# Designing a minibinder for THO complex 6

The target is THO complex 6: MLMYTLTHTHPHTRTQTNSLALGGGDNNIHVLDLEHGVFKAVLHGHTDYVHCLCMREREAELLSGGEDGVVRMWDSRTGGCVHCLEVHKYEVCARPQHGKWISCLTTDSDWMVCGGGPALSLWHLRSLSPTSVFPLSGCQRHAAFHQDTVSLRLAAGDTPLAPTLTL

The starting minibinder: MESRAEAFERILSAVRRLPFSTVAELRAVLERRGDTGLSDEVVAFILRDVLHMRRRGLPRHIRPQVVDIRS

Backbone model:
Amino acid sequence: MLMYTLTHTHPHTRTQTNSLALGGGDNNIHVLDLEHGVFKAVLHGHTDYVHCLCMREREAELLSGGEDGVVRMWDSRTGGCVHCLEVHKYEVCARPQHGKWISCLTTDSDWMVCGGGPALSLWHLRSLSPTSVFPLSGCQRHAAFHQDTVSLRLAAGDTPLAPTLTL
Amino acid sequence: MESRAEAFERILSAVRRLPFSTVAELRAVLERRGDTGLSDEVVAFILRDVLHMRRRGLPRHIRPQVVDIRS
């Protein structure tokens, strides 16, 4: 699941607006000013497609992940990359037969759940360390926090999974 | 209620499978969908991004990546 902070903006009104972060086909993250309809920043760092973005709202950080297997954390005010996590290099997460790509990324600002090629894992964002790894088959495509649980959807599976992960 | 980022993600996901190769064709697609009000810069970005993805051959299960950020 992509997580959003909504600031009310009407397309045809002159009000202060939010910005959107967009993963581009050039591997970069582009920041769009919705009020003026212009791009105001480009976040460089990823070396292949970005597949997922989410917002760590309490810290004003953007999280991104994709084909290069790296989760990047960005200061949304400066656009600077503040942390870089190579999930596939953590032995407990790695699944070489599934690749390194990150297709699932969500946060409640304190915790992050990510996966894809690597096994689904829970990370503590203040320590930047994995705390749990979930031995689910397949590649997760979507995750969302609901209080102390996480709902999942498989990227490759057509069979619905409604797993709940107790944190 | 759909957020602006959710709406933009829906637009990107819907249009990348449609046959267009110019700004004018993309504008026509967007207008038929009722997705008006996008600036020329945004429309040009969408076109460039979609043409890049067609050339590179992204897996079909990969979703457009859009999130709201505060500014």

No binding has been measured; every structure and outcome here is a computational prediction.

## The helix 3 face and strand pairing

Design 1 makes S39K/L58W/I69H. Binder Ser39 hydrogen-bonds to target Gly37, and Leu58 grazes target Tyr49. Binder Ile69 pairs its backbone with target Ser19 and rests against Val31 and Met55. The result is likely a poorer binder than the starting design, which remains the incumbent. No reliable pose emerges. Putting polar histidine beside nonpolar side chains is one possible cause.

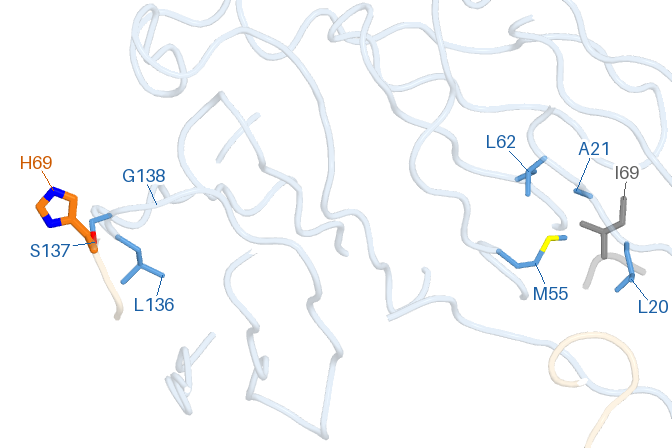
I69H laid onto the earlier pose, with the old side chain gray, the new one orange, and target residues, including Ala21 and Met55, blue. In every panel, a dashed line is a polar contact in that particular model; the text follows the consensus of the predictions, so the two can differ.

Design 2, D49I/H52M, changes binder Asp49, which hydrogen-bonds to the backbone of target Gly25, and His52, which touches target Gly25 and Asp26. Following these substitutions, the binder is predicted to bind far less tightly. It finds no dependable position, suggesting that this target loop needs polar partners.

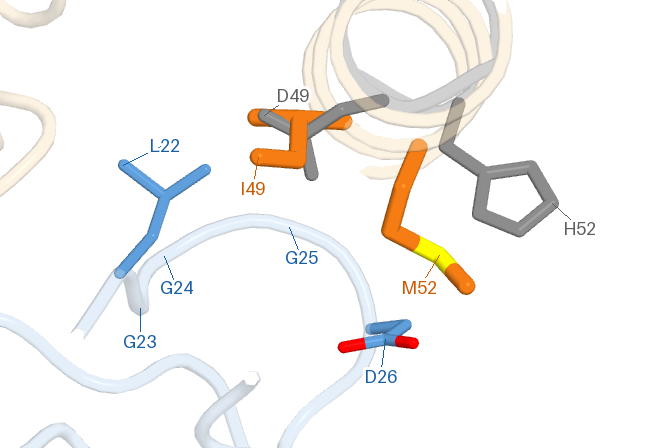
D49I/H52M beside target Gly24, Gly25 and Asp26.

Design 3 is F45L/V66Y/V67M. Binder Phe45 lies against target Leu22, His30 and Phe39; Val66 meets target Leu20 and Leu22, and Val67 target Leu53. Against the incumbent, this variant loses heavily on predicted affinity. Its placement is uncertain. Removing an aromatic ring or enlarging the strand's valines could each spoil the fit.

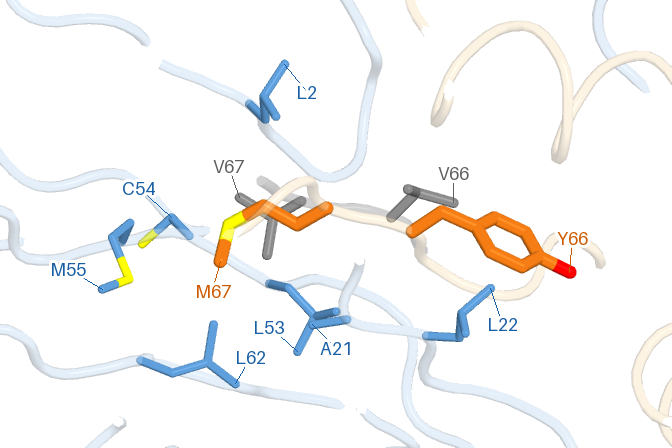
V66Y/V67M near target Leu22, Leu53 and Met55.

## Helix 1 and the connecting loops

Design 4 makes D35E/S39T. Binder Asp35 has no stable contact, while Ser39 bonds to target Gly37. The variant's modelled grip is tighter than before, and it becomes the incumbent. Thr39 keeps the bond, and in a shifted pose Glu35 reaches target Met1 and the Leu2 backbone. Glutamate's extra length may help, though the substitutions are not tested separately.

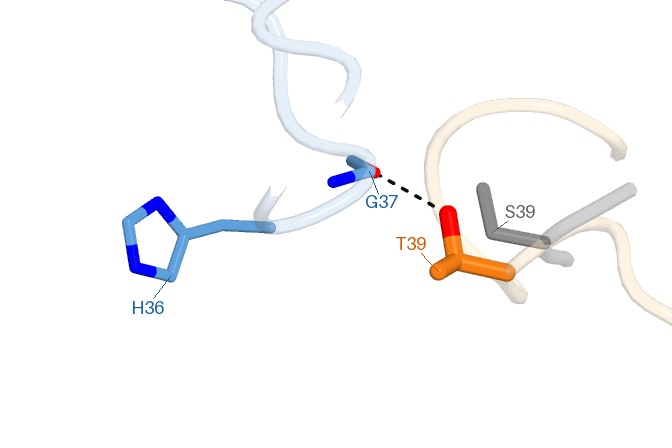
S39T beside target His36 and Gly37.

Design 5 is S3M/F8W/V66M. Binder Ser3 has no regular partner, Phe8 nestles among target Leu2, Met3, Leu20, Leu22 and Leu32, and Val66 shares target Leu20 and Leu22. The predicted outcome is much looser binding. The pose moves: Trp8 retains only target Leu20, Leu22 and Leu32, and both new methionines merely brush the target. Larger side chains may not fit this leucine patch.

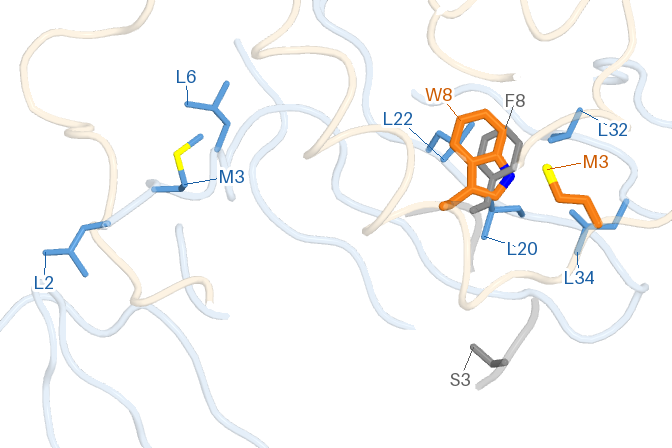
S3M/F8W near target Leu20, Leu22, Leu32 and Leu34.

Design 6 makes R4E/E35L. Binder Arg4 touches target Leu6 and Leu34 and hydrogen-bonds to Thr17; Glu35 holds the target's N-terminus. This is likely a far poorer binder than the incumbent. The pose shifts, Glu4 exchanges target Thr17 for Asn18, and Leu35 makes no lasting contact. Leucine cannot replace glutamate's side-chain hydrogen bond, which may explain part of the loss.

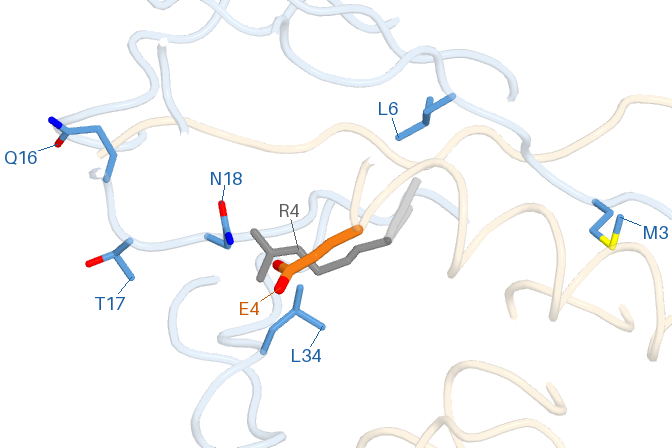
R4E near target Thr17, Asn18 and Leu34.

## Helix 3 and the chain ends

Design 7 is R56F/S71L. Binder Arg56 forms a salt bridge with target Asp48, hydrogen-bonds to Gly25 and Asn27, and leans on Tyr49; binder Ser71 has no steady partner. After these substitutions, binding is expected to be far weaker. Leu71 gains target Thr17 and Arg77, but Phe56 only skims target Tyr49. Losing arginine's polar network probably outweighs the added packing.

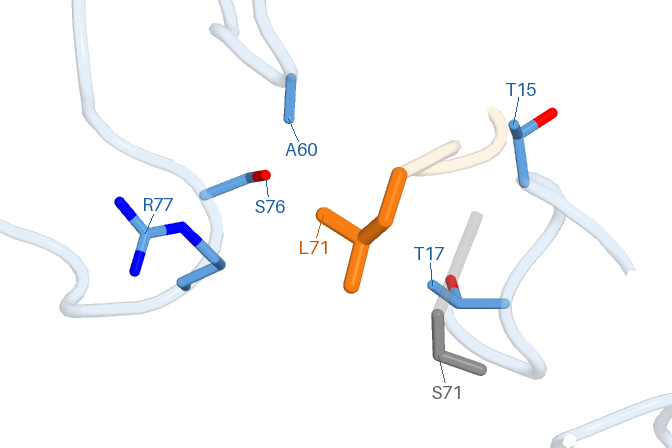
S71L near target Thr17 and Arg77, with the old binder laid onto the new pose.

Design 8, F45A/P59G, changes binder Phe45, on target Leu22, His30 and Phe39, and binder Pro59, on target Tyr49. Against the incumbent, it loses badly on computed affinity. No convincing pose results. Alanine likely leaves a gap where the ring sat, and glycine may slacken the loop.

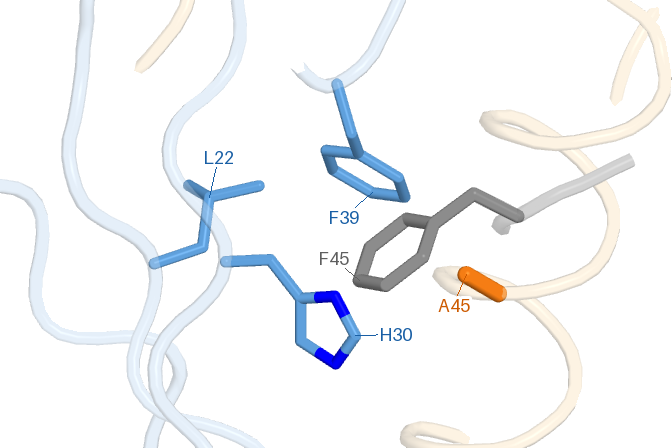
F45A against target Leu22, His30 and Phe39.

Design 9 makes R4P/F45Y/S71N, replacing the binder's Arg4 at target Leu6, Thr17 and Leu34, the same Phe45 ring, and the unengaged Ser71. Its predicted grip is far tighter, making it the incumbent. Pro4 still touches target Thr17 and Leu34, and Tyr45 keeps the ring's partners. The backbone of binder Asn71 bonds to target Gln16 and Asn18, and that of Ile69 gains target Asn18. Longer strand pairing is a plausible reason, although no single substitution can take the credit.

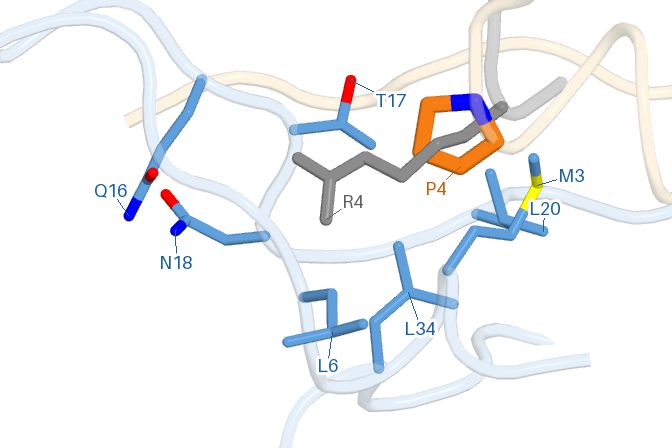
R4P near target Leu6, Thr17 and Leu34.

## Along the binder's strand

Design 10 is R10F/R70S. Binder Arg10 has no stable contact; Arg70 lies along target Thr15 and Gln16 and forms a salt bridge with Glu57. Binding is likely looser than the incumbent's. In a shifted pose, Ser70 bonds to the backbone of target Asn18 and Ser19, which apparently does not repay the lost charge pair.

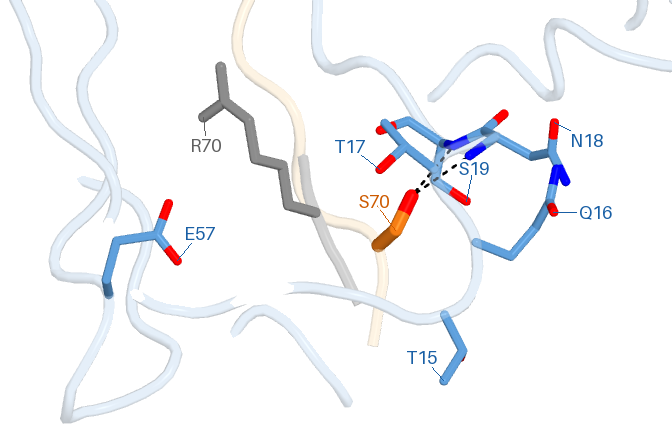
R70S near target Asn18, Ser19 and Glu57.

Design 11 makes F8L/I69V. Binder Phe8 covers target Leu20 and Leu22, while Ile69 pairs with target Asn18 and Ser19 and touches Met55. The substitutions likely give a poorer binder. Leu8 reaches only target Leu22; Val69 adds target Ala21 but drops the Asn18 bond. The smaller side chains may support the interface less well.

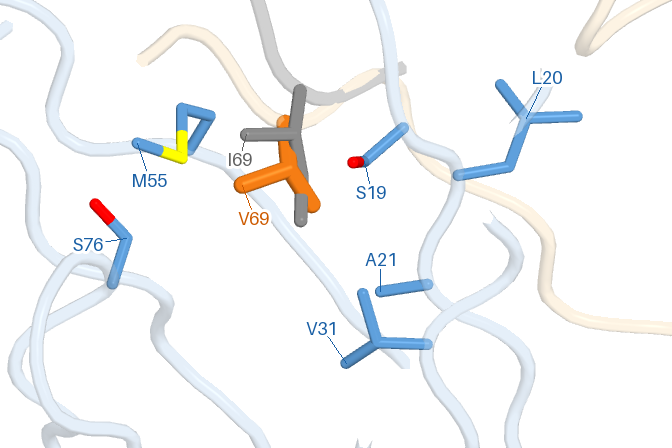
I69V among target Ser19, Ala21 and Met55.

Design 12 is Q65Y/V67Y. Binder Gln65 hydrogen-bonds to the backbone of target His51, and Val67 sits against target Ala21, Leu53, Cys54 and Met55. With both tyrosines, the binder is predicted to bind less tightly. Strand pairing survives and Tyr67 bonds to the backbone of target Met55, but Tyr65 lacks the bond to target His51. Glutamine's amide may suit that spot better than a ring.

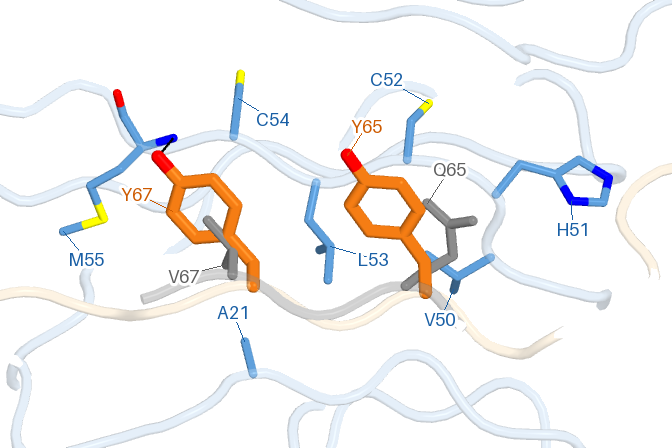
Q65Y/V67Y along target His51, Cys52, Leu53 and Met55.

Design 13, V66I/D68L, alters binder Val66, on target Leu20 and Leu22, and binder Asp68, hydrogen-bonded to target Thr17. It roughly ties on predicted affinity, so the incumbent stays. Ile66 keeps both leucines, and Leu68 settles against target Asn18 and Leu20. Isoleucine preserves valine's branched shape, and new packing may offset the lost bond.

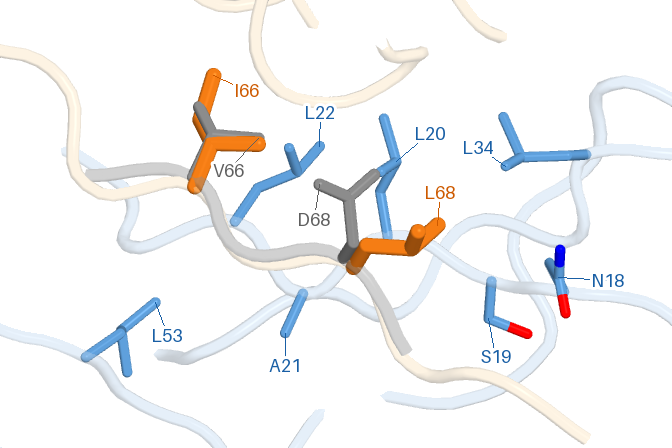
V66I/D68L beside target Asn18, Leu20 and Leu22.

## Either end of the strand

Design 14 makes G57E/P59V. Binder Gly57 bonds through its backbone to target Tyr49, which binder Pro59 also touches. The modelled grip is far looser than before. No trustworthy pose appears, perhaps because the loop needs the distinctive backbone geometry of glycine, proline or both.

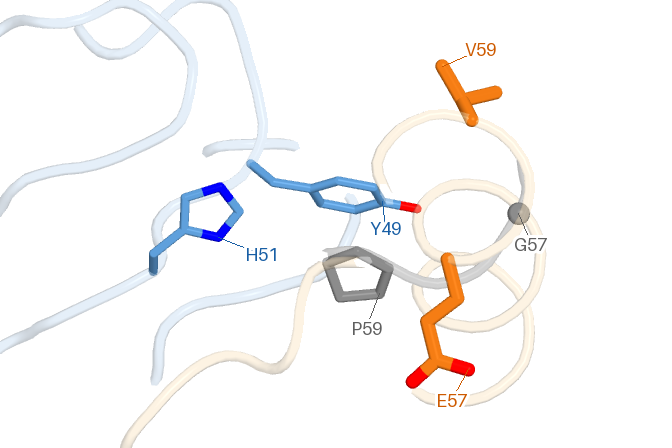
G57E/P59V laid onto the earlier pose, near target Tyr49 and His51.

Design 15 is A5V/R70K. Binder Ala5 grazes target Leu20; Arg70 engages target Thr15, Gln16 and Glu57. The prediction is much weaker binding than the incumbent's. Val5 remains peripheral, Lys70 hardly reaches target Glu57, and binder Phe8 loses target Leu20. Positive charge alone may not replace arginine's reach and broad tip, though valine could also contribute.

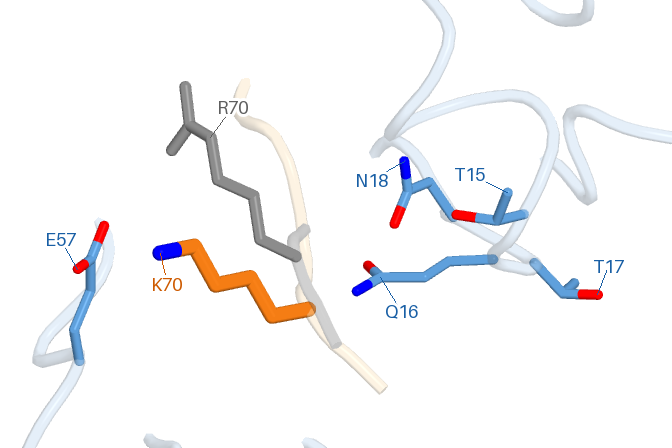
R70K near target Thr15, Gln16 and Glu57.

Design 16 makes L12F/I62Y, at binder positions that lack stable target contacts in the incumbent. This is likely a better binder, and it becomes the incumbent. Phe12 stays unengaged, while Tyr62 rests on target Tyr49, which also gains a bond from the backbone of binder Arg63 but loses binder Arg56 and Gly57. Aromatic packing may explain the gain, although an indirect effect of Phe12 remains possible.

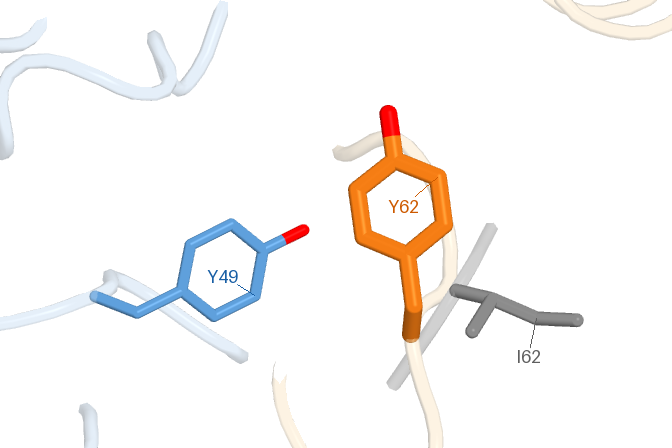
I62Y beside target Tyr49.

## The whole interface

Design 16 is the overall best, predicted to bind far better than the start. It carries R4P/L12F/D35E/S39T/F45Y/I62Y/S71N: MESPAEAFERIFSAVRRLPFSTVAELRAVLERRGETGLTDEVVAYILRDVLHMRRRGLPRHYRPQVVDIRN

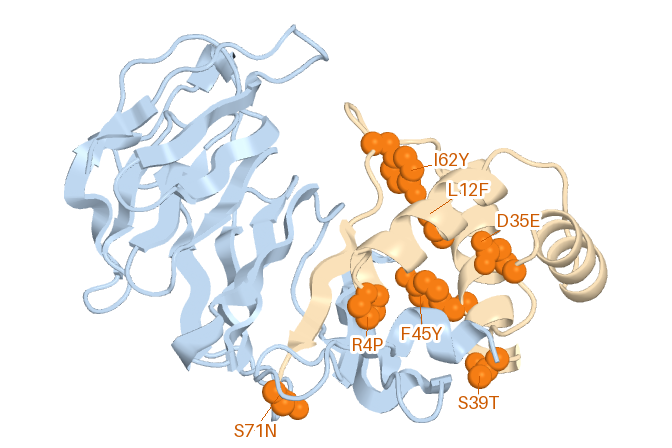
The final complex, with the target pale blue, the binder pale orange and side chains that differ from the start as orange spheres.

The predictions favor a binder strand whose backbone pairs with the target between Gln16 and Gly23. Along it they favor Gln65 for hydrogen bonding, valine or isoleucine at 66, branched nonpolar Val67 and Ile69, and Arg70 opposite target Glu57. On the binder's helices, they favor Phe8 over target Leu20 and Leu22, an aromatic ring at 45, and polar Asp49, His52 and Arg56 around target Gly25, with the arginine reaching target Asp48. In the binder's loop, they favor Gly57, Pro59 and Tyr62 near target Tyr49.

They disfavor making those polar contacts hydrophobic, crowding the strand with rings, resizing binder Phe8 or shortening Arg70. Because every design changes several residues, each preference for a single position remains an inference.